Interviewer: The target is a bacterial ribonucleoside-diphosphate reductase, with this sequence: MHAIIYTKPNCPKCRLTDARLSMPHTTRLATDDDYTRFRAKGYQSMPVVQVYRGGTVVDEWSDLQVDSINRWNHA

The starting nanobody, numbered sequentially along its chain, is: QVQLVQSGGGLVQAGGSLRLSCAASVRLSDIEFMGWYRQAPGKQRELVADIMSDGVTAYADSGKGRFTISRDNAKNTVYLQMNRLKPEDTAVYYCHARLLYNSDIHAWGQGTQVTVSS

The two are predicted to dock like this:
């Protein structure tokens, strides 16, 4: 499993999420298409995190979510 | 390397308060993130609260509204104020620091026992 952390410029919450998430992950600067997709899901704050098992998203969240970080650090 | 020295734990009755301290051997301006994890018996260590060099804070839901993380740059110290303590807060609390951006240097404090009796 691995996670993708979608970021924006000047995003302290993105940097903290990146630093504290210990599961395998990468970061990506969100594109305009990414923002459109995330707004359609009702996400209004960065970062947006998607956790993949293979090609399937098995968890996701937006904003800084310490409990989500803890859940996947324990996995 | 960076040394983190913890203090301020102990035994307290439910509903009480404690303030944990974590003093760093370097200036806080050289630390990117600093905060607390905790580990209860038989459980994995979990993040409790973090503070960034720019003042952004984050809390686990278990402590949100009861715990406040803060810092005193003059003393190179980060504090965790824990109010309305519950028996479920009983754990060893560890402070952790990551040095500035582009550094792999991490430090852990020695651990401080917090015991909340009912």

Designer: All structures and outcomes here are computed predictions, untested by experiment.

Interviewer: I'm thinking about M52D for the binder. Worth it?

Designer: Probably not; binding is predicted to fall. Met52, in CDR2, rests against the target's Pro12 and Leu16, whereas aspartate only grazes them and Arg15. A short, charged side chain likely suits that nonpolar patch poorly. The starting sequence remains the working design.

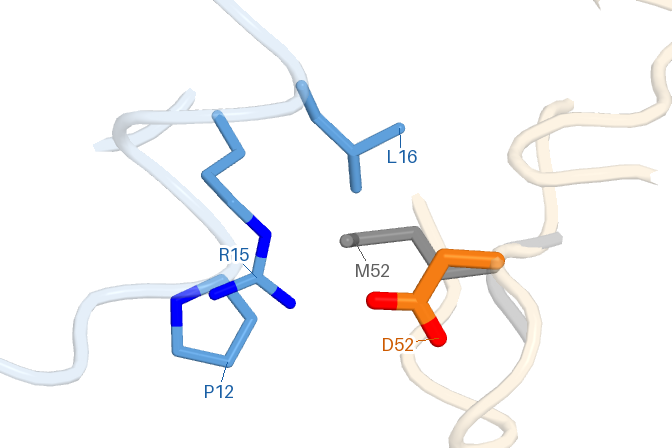
M52D beside target Pro12, Arg15 and Leu16, with the old side chain gray, the new one orange and target residues blue. Each close-up shows one of several predicted models, with close polar atoms joined by dashes; only those that persist from model to model count as bonds in the text.

Interviewer: Predict the effect of F33R+M34V+D54Y+T57V on complex formation.

Designer: It is predicted to be strongly disfavoured, with no reliable pose. In CDR1, Phe33 lies across the target's Arg15, Leu16, Ala19 and Arg20, so arginine there might be repelled. Neighbouring Met34 and CDR2's Asp54 and Thr57 contribute little contact, but no single change can be blamed.

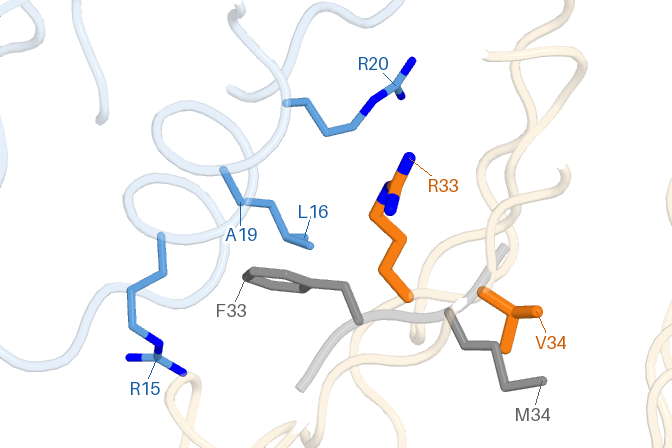
F33R and M34V with target Arg15, Leu16, Ala19 and Arg20.

Interviewer: Is A58L harmful or helpful?

Designer: Very harmful, the prediction suggests. Ala58 in CDR2 sits against the target's loop residue Leu64, and with leucine no dependable pose emerges. Extra bulk may be awkward in this setting.

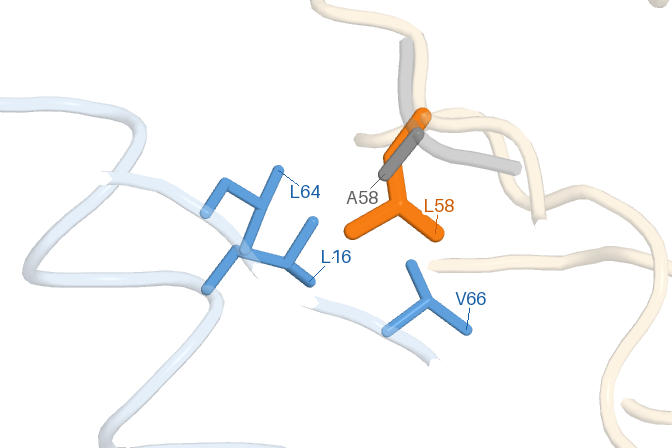
A58L with target Leu16, Leu64 and Val66.

Interviewer: Would M52T be worth making?

Designer: Probably, yes. A gain in binding is predicted. Threonine gives up methionine's contact with the target's Pro12 but keeps Leu16, while Tyr101 in CDR3 now meets the target's Arg15 and Asp18. A compact, uncharged side chain may let the loops settle closer. This becomes the working design.

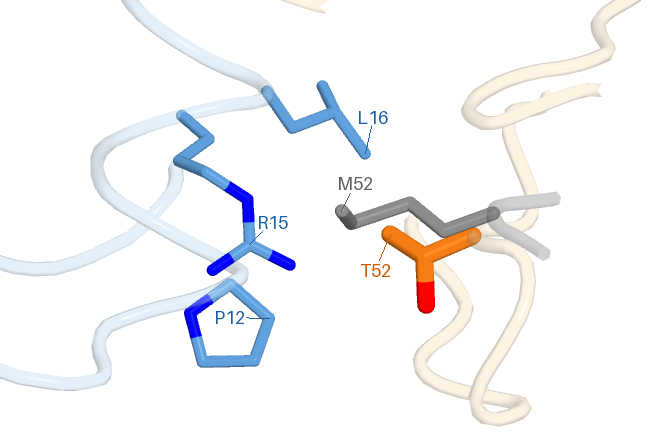
M52T with target Pro12, Arg15 and Leu16.

Interviewer: What does D50Y+V56T+D104S do to complex formation?

Designer: The prediction favours it, so all three carry forward. In CDR2, Tyr50 gives up aspartate's salt bridge to the target's Arg20 but lies against both Leu16 and Arg20, perhaps offering them a broader surface. Position 56 shifts from the target's Pro12 to Lys13, and 104 in CDR3 stays out of contact. Binder Thr52 loses Leu16 and Tyr101 loses its contacts, so the source of the gain is unclear.

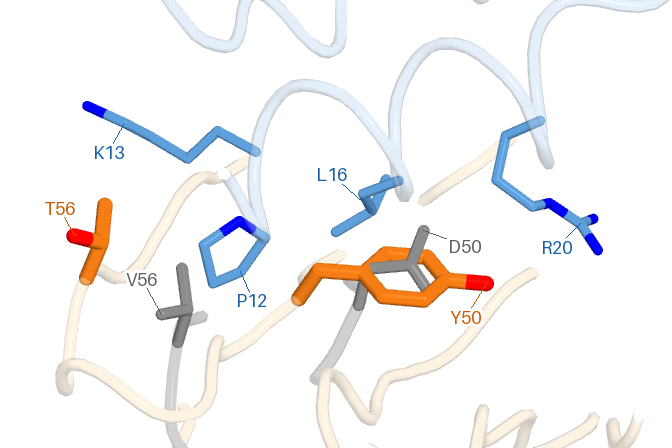
D50Y and V56T with target Pro12, Lys13, Leu16 and Arg20.

Interviewer: Does E32D+H96E+Y101G+H106D help or harm?

Designer: It helps, by prediction, and joins the working design. Asp32 in CDR1 keeps the salt bridge to the target's Arg15. In CDR3, Glu96 turns histidine's hydrogen bond with the target's Arg20 into a salt bridge, and Asp106 adds another where histidine merely brushed Ala19. Position 101 has no steady contact either way. Binder Leu47 and Tyr50 come off Arg20 as Phe33 returns to it. Matching that arginine's charge plausibly drives the gain, though no change is isolated.

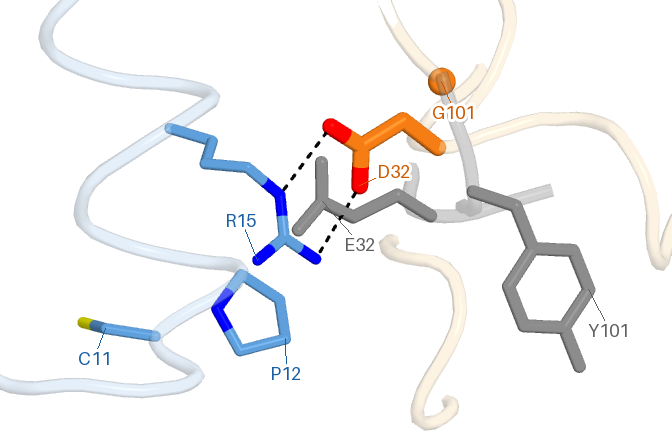
E32D and Y101G with target Cys11, Pro12 and Arg15.

Interviewer: Is D32Q+D54Y+A58G worth a try?

Designer: Probably not; predicted binding falls sharply, and the pose becomes uncertain. Glutamine lacks the charge Asp32 offers the target's Arg15, tyrosine enlarges the residue against Pro12, and glycine removes the methyl group touching Leu64. Any of these could matter.

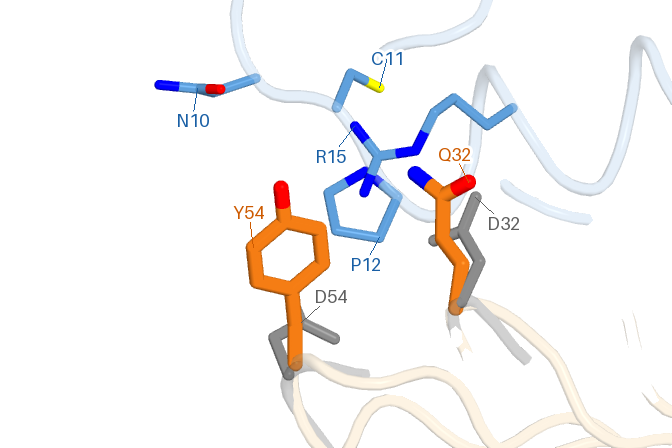
D32Q and D54Y, overlaid on the working design's pose, with target Asn10, Cys11, Pro12 and Arg15.

Interviewer: How should L100N affect complex formation?

Designer: It is predicted to leave it about the same. Leu100 in CDR3 only skims the target's Arg15, and asparagine makes no lasting contact, so little seems at stake, although binder Arg98 slips off Ala19. The working design keeps leucine.

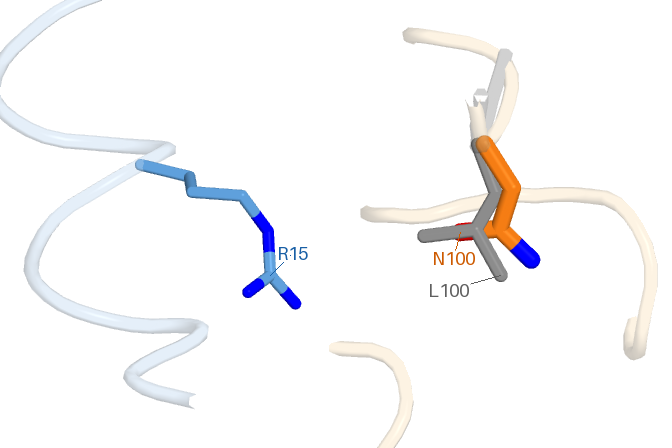
L100N with target Arg15.

Interviewer: Harmful or helpful: F33V+S53A+Y59E+L100Y?

Designer: Very harmful, as modelled. Val33 holds the target's Leu16 but loses Ala19 and Arg20, and binder Asp32 packs less against Arg15. Positions 53 and 59 in CDR2, like 100, are marginal before and after. Losing the ring's reach is my main suspect.

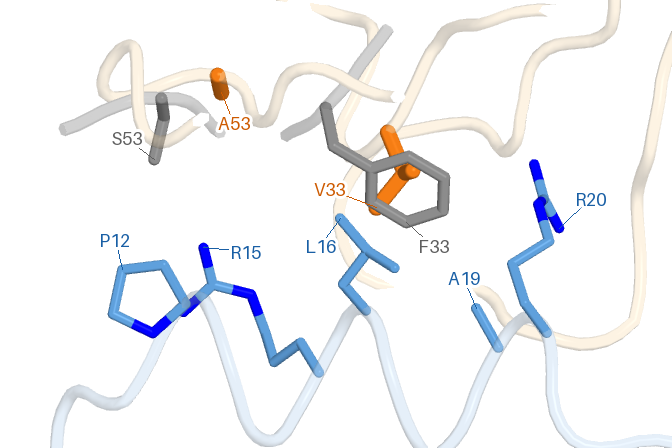
F33V and S53A with target Pro12, Arg15, Leu16, Ala19 and Arg20.

Interviewer: I'm considering S53F+D54E+E96Q. Worth it?

Designer: Probably not; a large drop in binding is expected. Glu54 gains a salt bridge to the target's Arg15, but Gln96 offers Arg20 only a hydrogen bond in place of a salt bridge, and Phe53 finds no steady partner. The new charge pair seemingly cannot cover the losses.

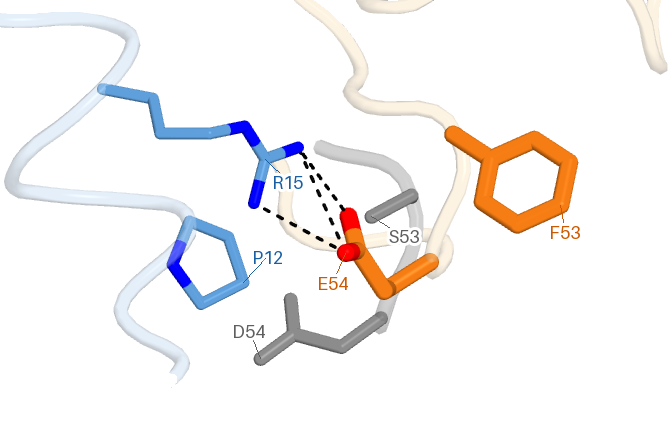
D54E and S53F with target Pro12 and Arg15.

Interviewer: Predict the outcome of T52R.

Designer: Complex formation is predicted to be strongly disfavoured, and no convincing pose remains. In the working design, Thr52 touches the target's Pro12. Arginine would bring length and positive charge near the target's Lys13 and Arg15, and both may be unwelcome.

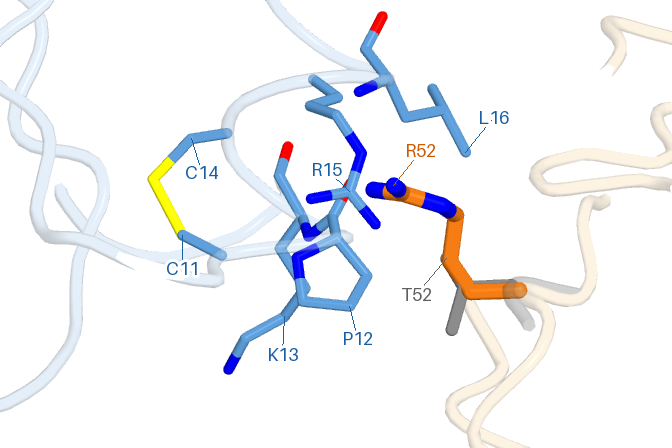
T52R, overlaid on the working design's pose, with target residues Cys11 through Leu16.

Interviewer: Is D32S helpful or harmful?

Designer: Very harmful, according to the prediction, with no trustworthy pose. Serine cannot replace aspartate's salt bridge to the target's Arg15. Since this is a lone change, it is good evidence that the acid anchors CDR1.

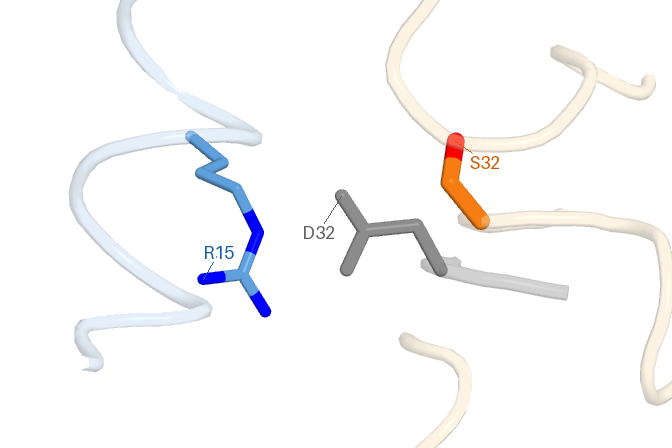
D32S with target Arg15.

Interviewer: Would F33V+Y50R+Y59L pay off?

Designer: Probably not; predicted binding drops steeply, without a settled pose. Both rings covering the target's Leu16 disappear, and Arg50 could bring positive charge near the target's Arg20. Tyr59 only grazes the target's Val66, so its replacement may matter less.

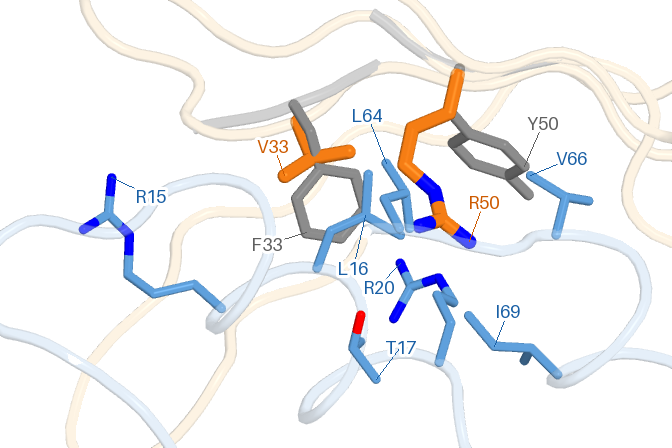
F33V and Y50R, overlaid on the working design's pose, with target Arg15, Leu16, Thr17, Arg20, Leu64, Val66 and Ile69.

Interviewer: What is your forecast for complex formation with S53T?

Designer: It is predicted to be essentially unaffected. Serine brushes the target's Pro12 and Arg15, while threonine, with its extra methyl, rests on Pro12. That contact brings no evident advantage, so serine stays.

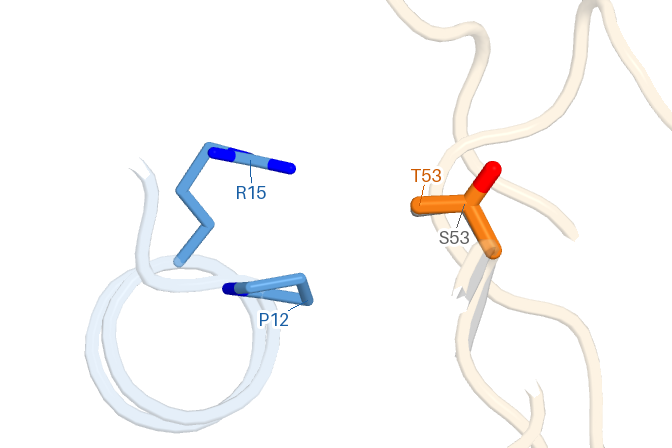
S53T with target Pro12 and Arg15.

Interviewer: Does D32E+S53N+T56I+E96H harm or help?

Designer: It harms greatly, in the prediction. Glu32 still pairs with the target's Arg15, Ile56 still meets Lys13, and Asn53 stays peripheral. His96 touches the target's Arg20 but loses the salt bridge, the likeliest cost among the changes.

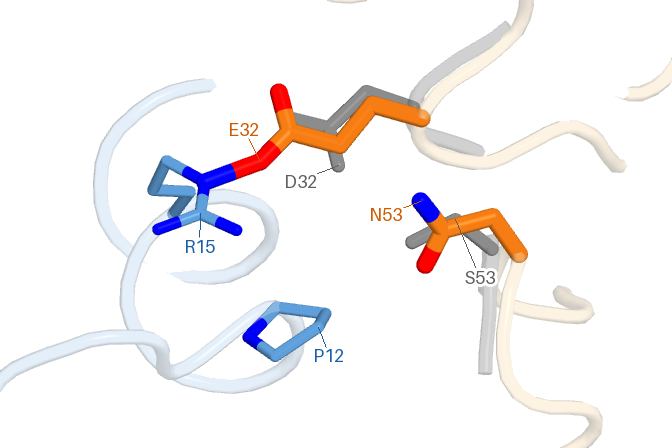
D32E and S53N with target Pro12 and Arg15.

Interviewer: How about Y50F+D54Y+A58L+Y59F, all in CDR2?

Designer: Probably not worth it; binding is predicted to fall. Phe50 keeps the target's Leu16, Tyr54 keeps Pro12 and adds a hydrogen bond to Asn10, and Phe59 still skims Val66. Leu58 sits against the target's Leu64, so leucine can fit in this setting. Binder Thr56 loses Lys13, but the contacts don't clearly explain the decline.

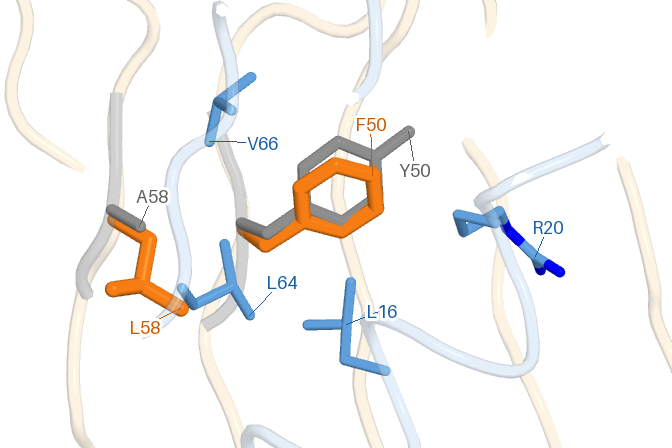
A58L and Y50F with target Leu16, Arg20, Leu64 and Val66.

Interviewer: Predict how the complex fares with D32E+T52A+D106L.

Designer: Its formation is predicted to be heavily disfavoured. Glu32 preserves the bridge to the target's Arg15, but Ala52 hardly reaches Pro12, and Leu106 forfeits the salt bridge to Arg20. Either loss could contribute.

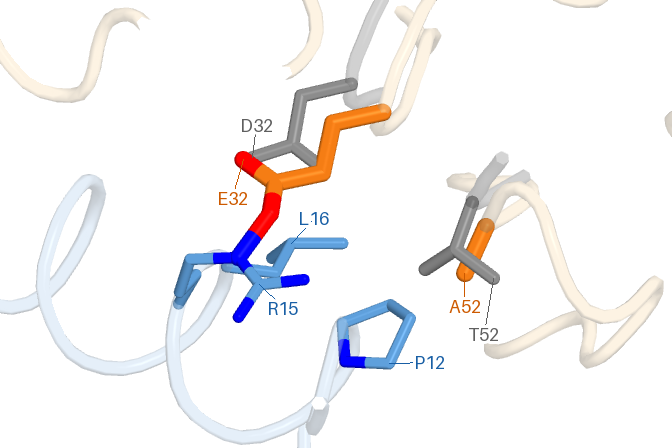
D32E and T52A with target Pro12, Arg15 and Leu16.

Interviewer: Is F33L harmful or helpful?

Designer: Harmful, the modelling suggests. Leucine retains the target's Leu16 but lets go of Ala19 and Arg20, as valine does. Being nonpolar seems insufficient; the broad ring probably matters for spanning this helix.

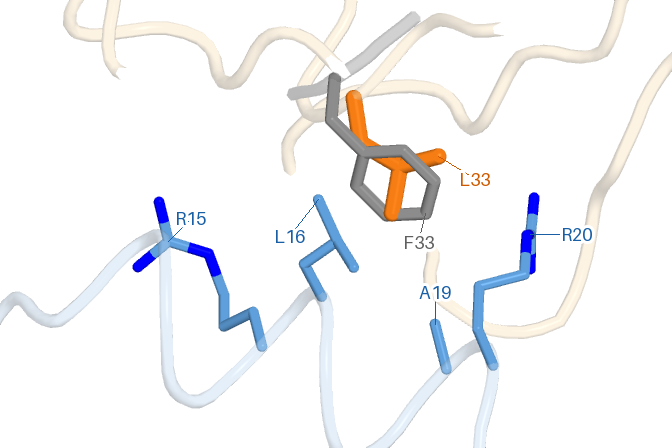
F33L with target Arg15, Leu16, Ala19 and Arg20.

Interviewer: Which design comes out best overall?

Designer: The one carrying E32D+D50Y+M52T+V56T+H96E+Y101G+D104S+H106D. It is predicted to bind far better than the start, with a confidently modelled interface.

Its sequence is: QVQLVQSGGGLVQAGGSLRLSCAASVRLSDIDFMGWYRQAPGKQRELVAYITSDGTTAYADSGKGRFTISRDNAKNTVYLQMNRLKPEDTAVYYCEARLLGNSSIDAWGQGTQVTVSS

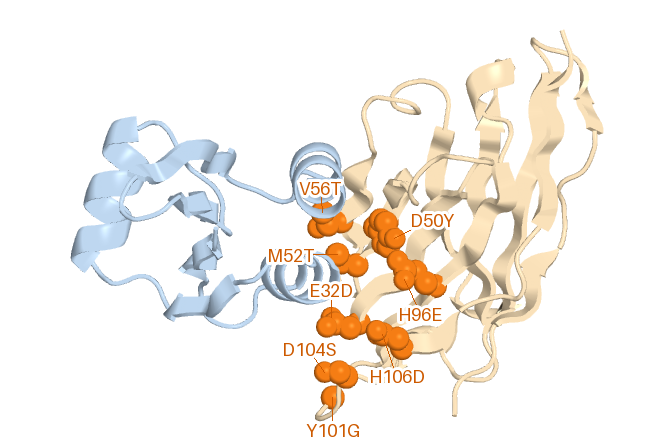
The final complex, with the target pale blue, the binder pale orange and side chains that differ from the start as orange spheres.

Interviewer: What does this target want from a binder?

Designer: The predictions favour acids facing its two helical arginines: binder position 32 for Arg15, and 96 and 106 for Arg20, though those two only change alongside other positions. They favour phenylalanine at 33, spanning the target's Leu16, Ala19 and Arg20, and the best design adds Tyr50 on Leu16. Compact, uncharged Thr52 suits the target's Pro12, and Ala58 suits Leu64, with Asp54 and Thr56 edging Pro12 and Lys13.

The unchanged framework supplies the rest: binder Gln44 and Arg45 meet the target's His74, Leu47 meets Ile69 and Asn70, and Asp61 meets Asp67. Positions 53 and 100 appear to tolerate modest substitutions.

The predictions argue against neutralising the acids at 32, 96 and 106, shrinking Phe33, placing either charge at 52, or replacing Ala58.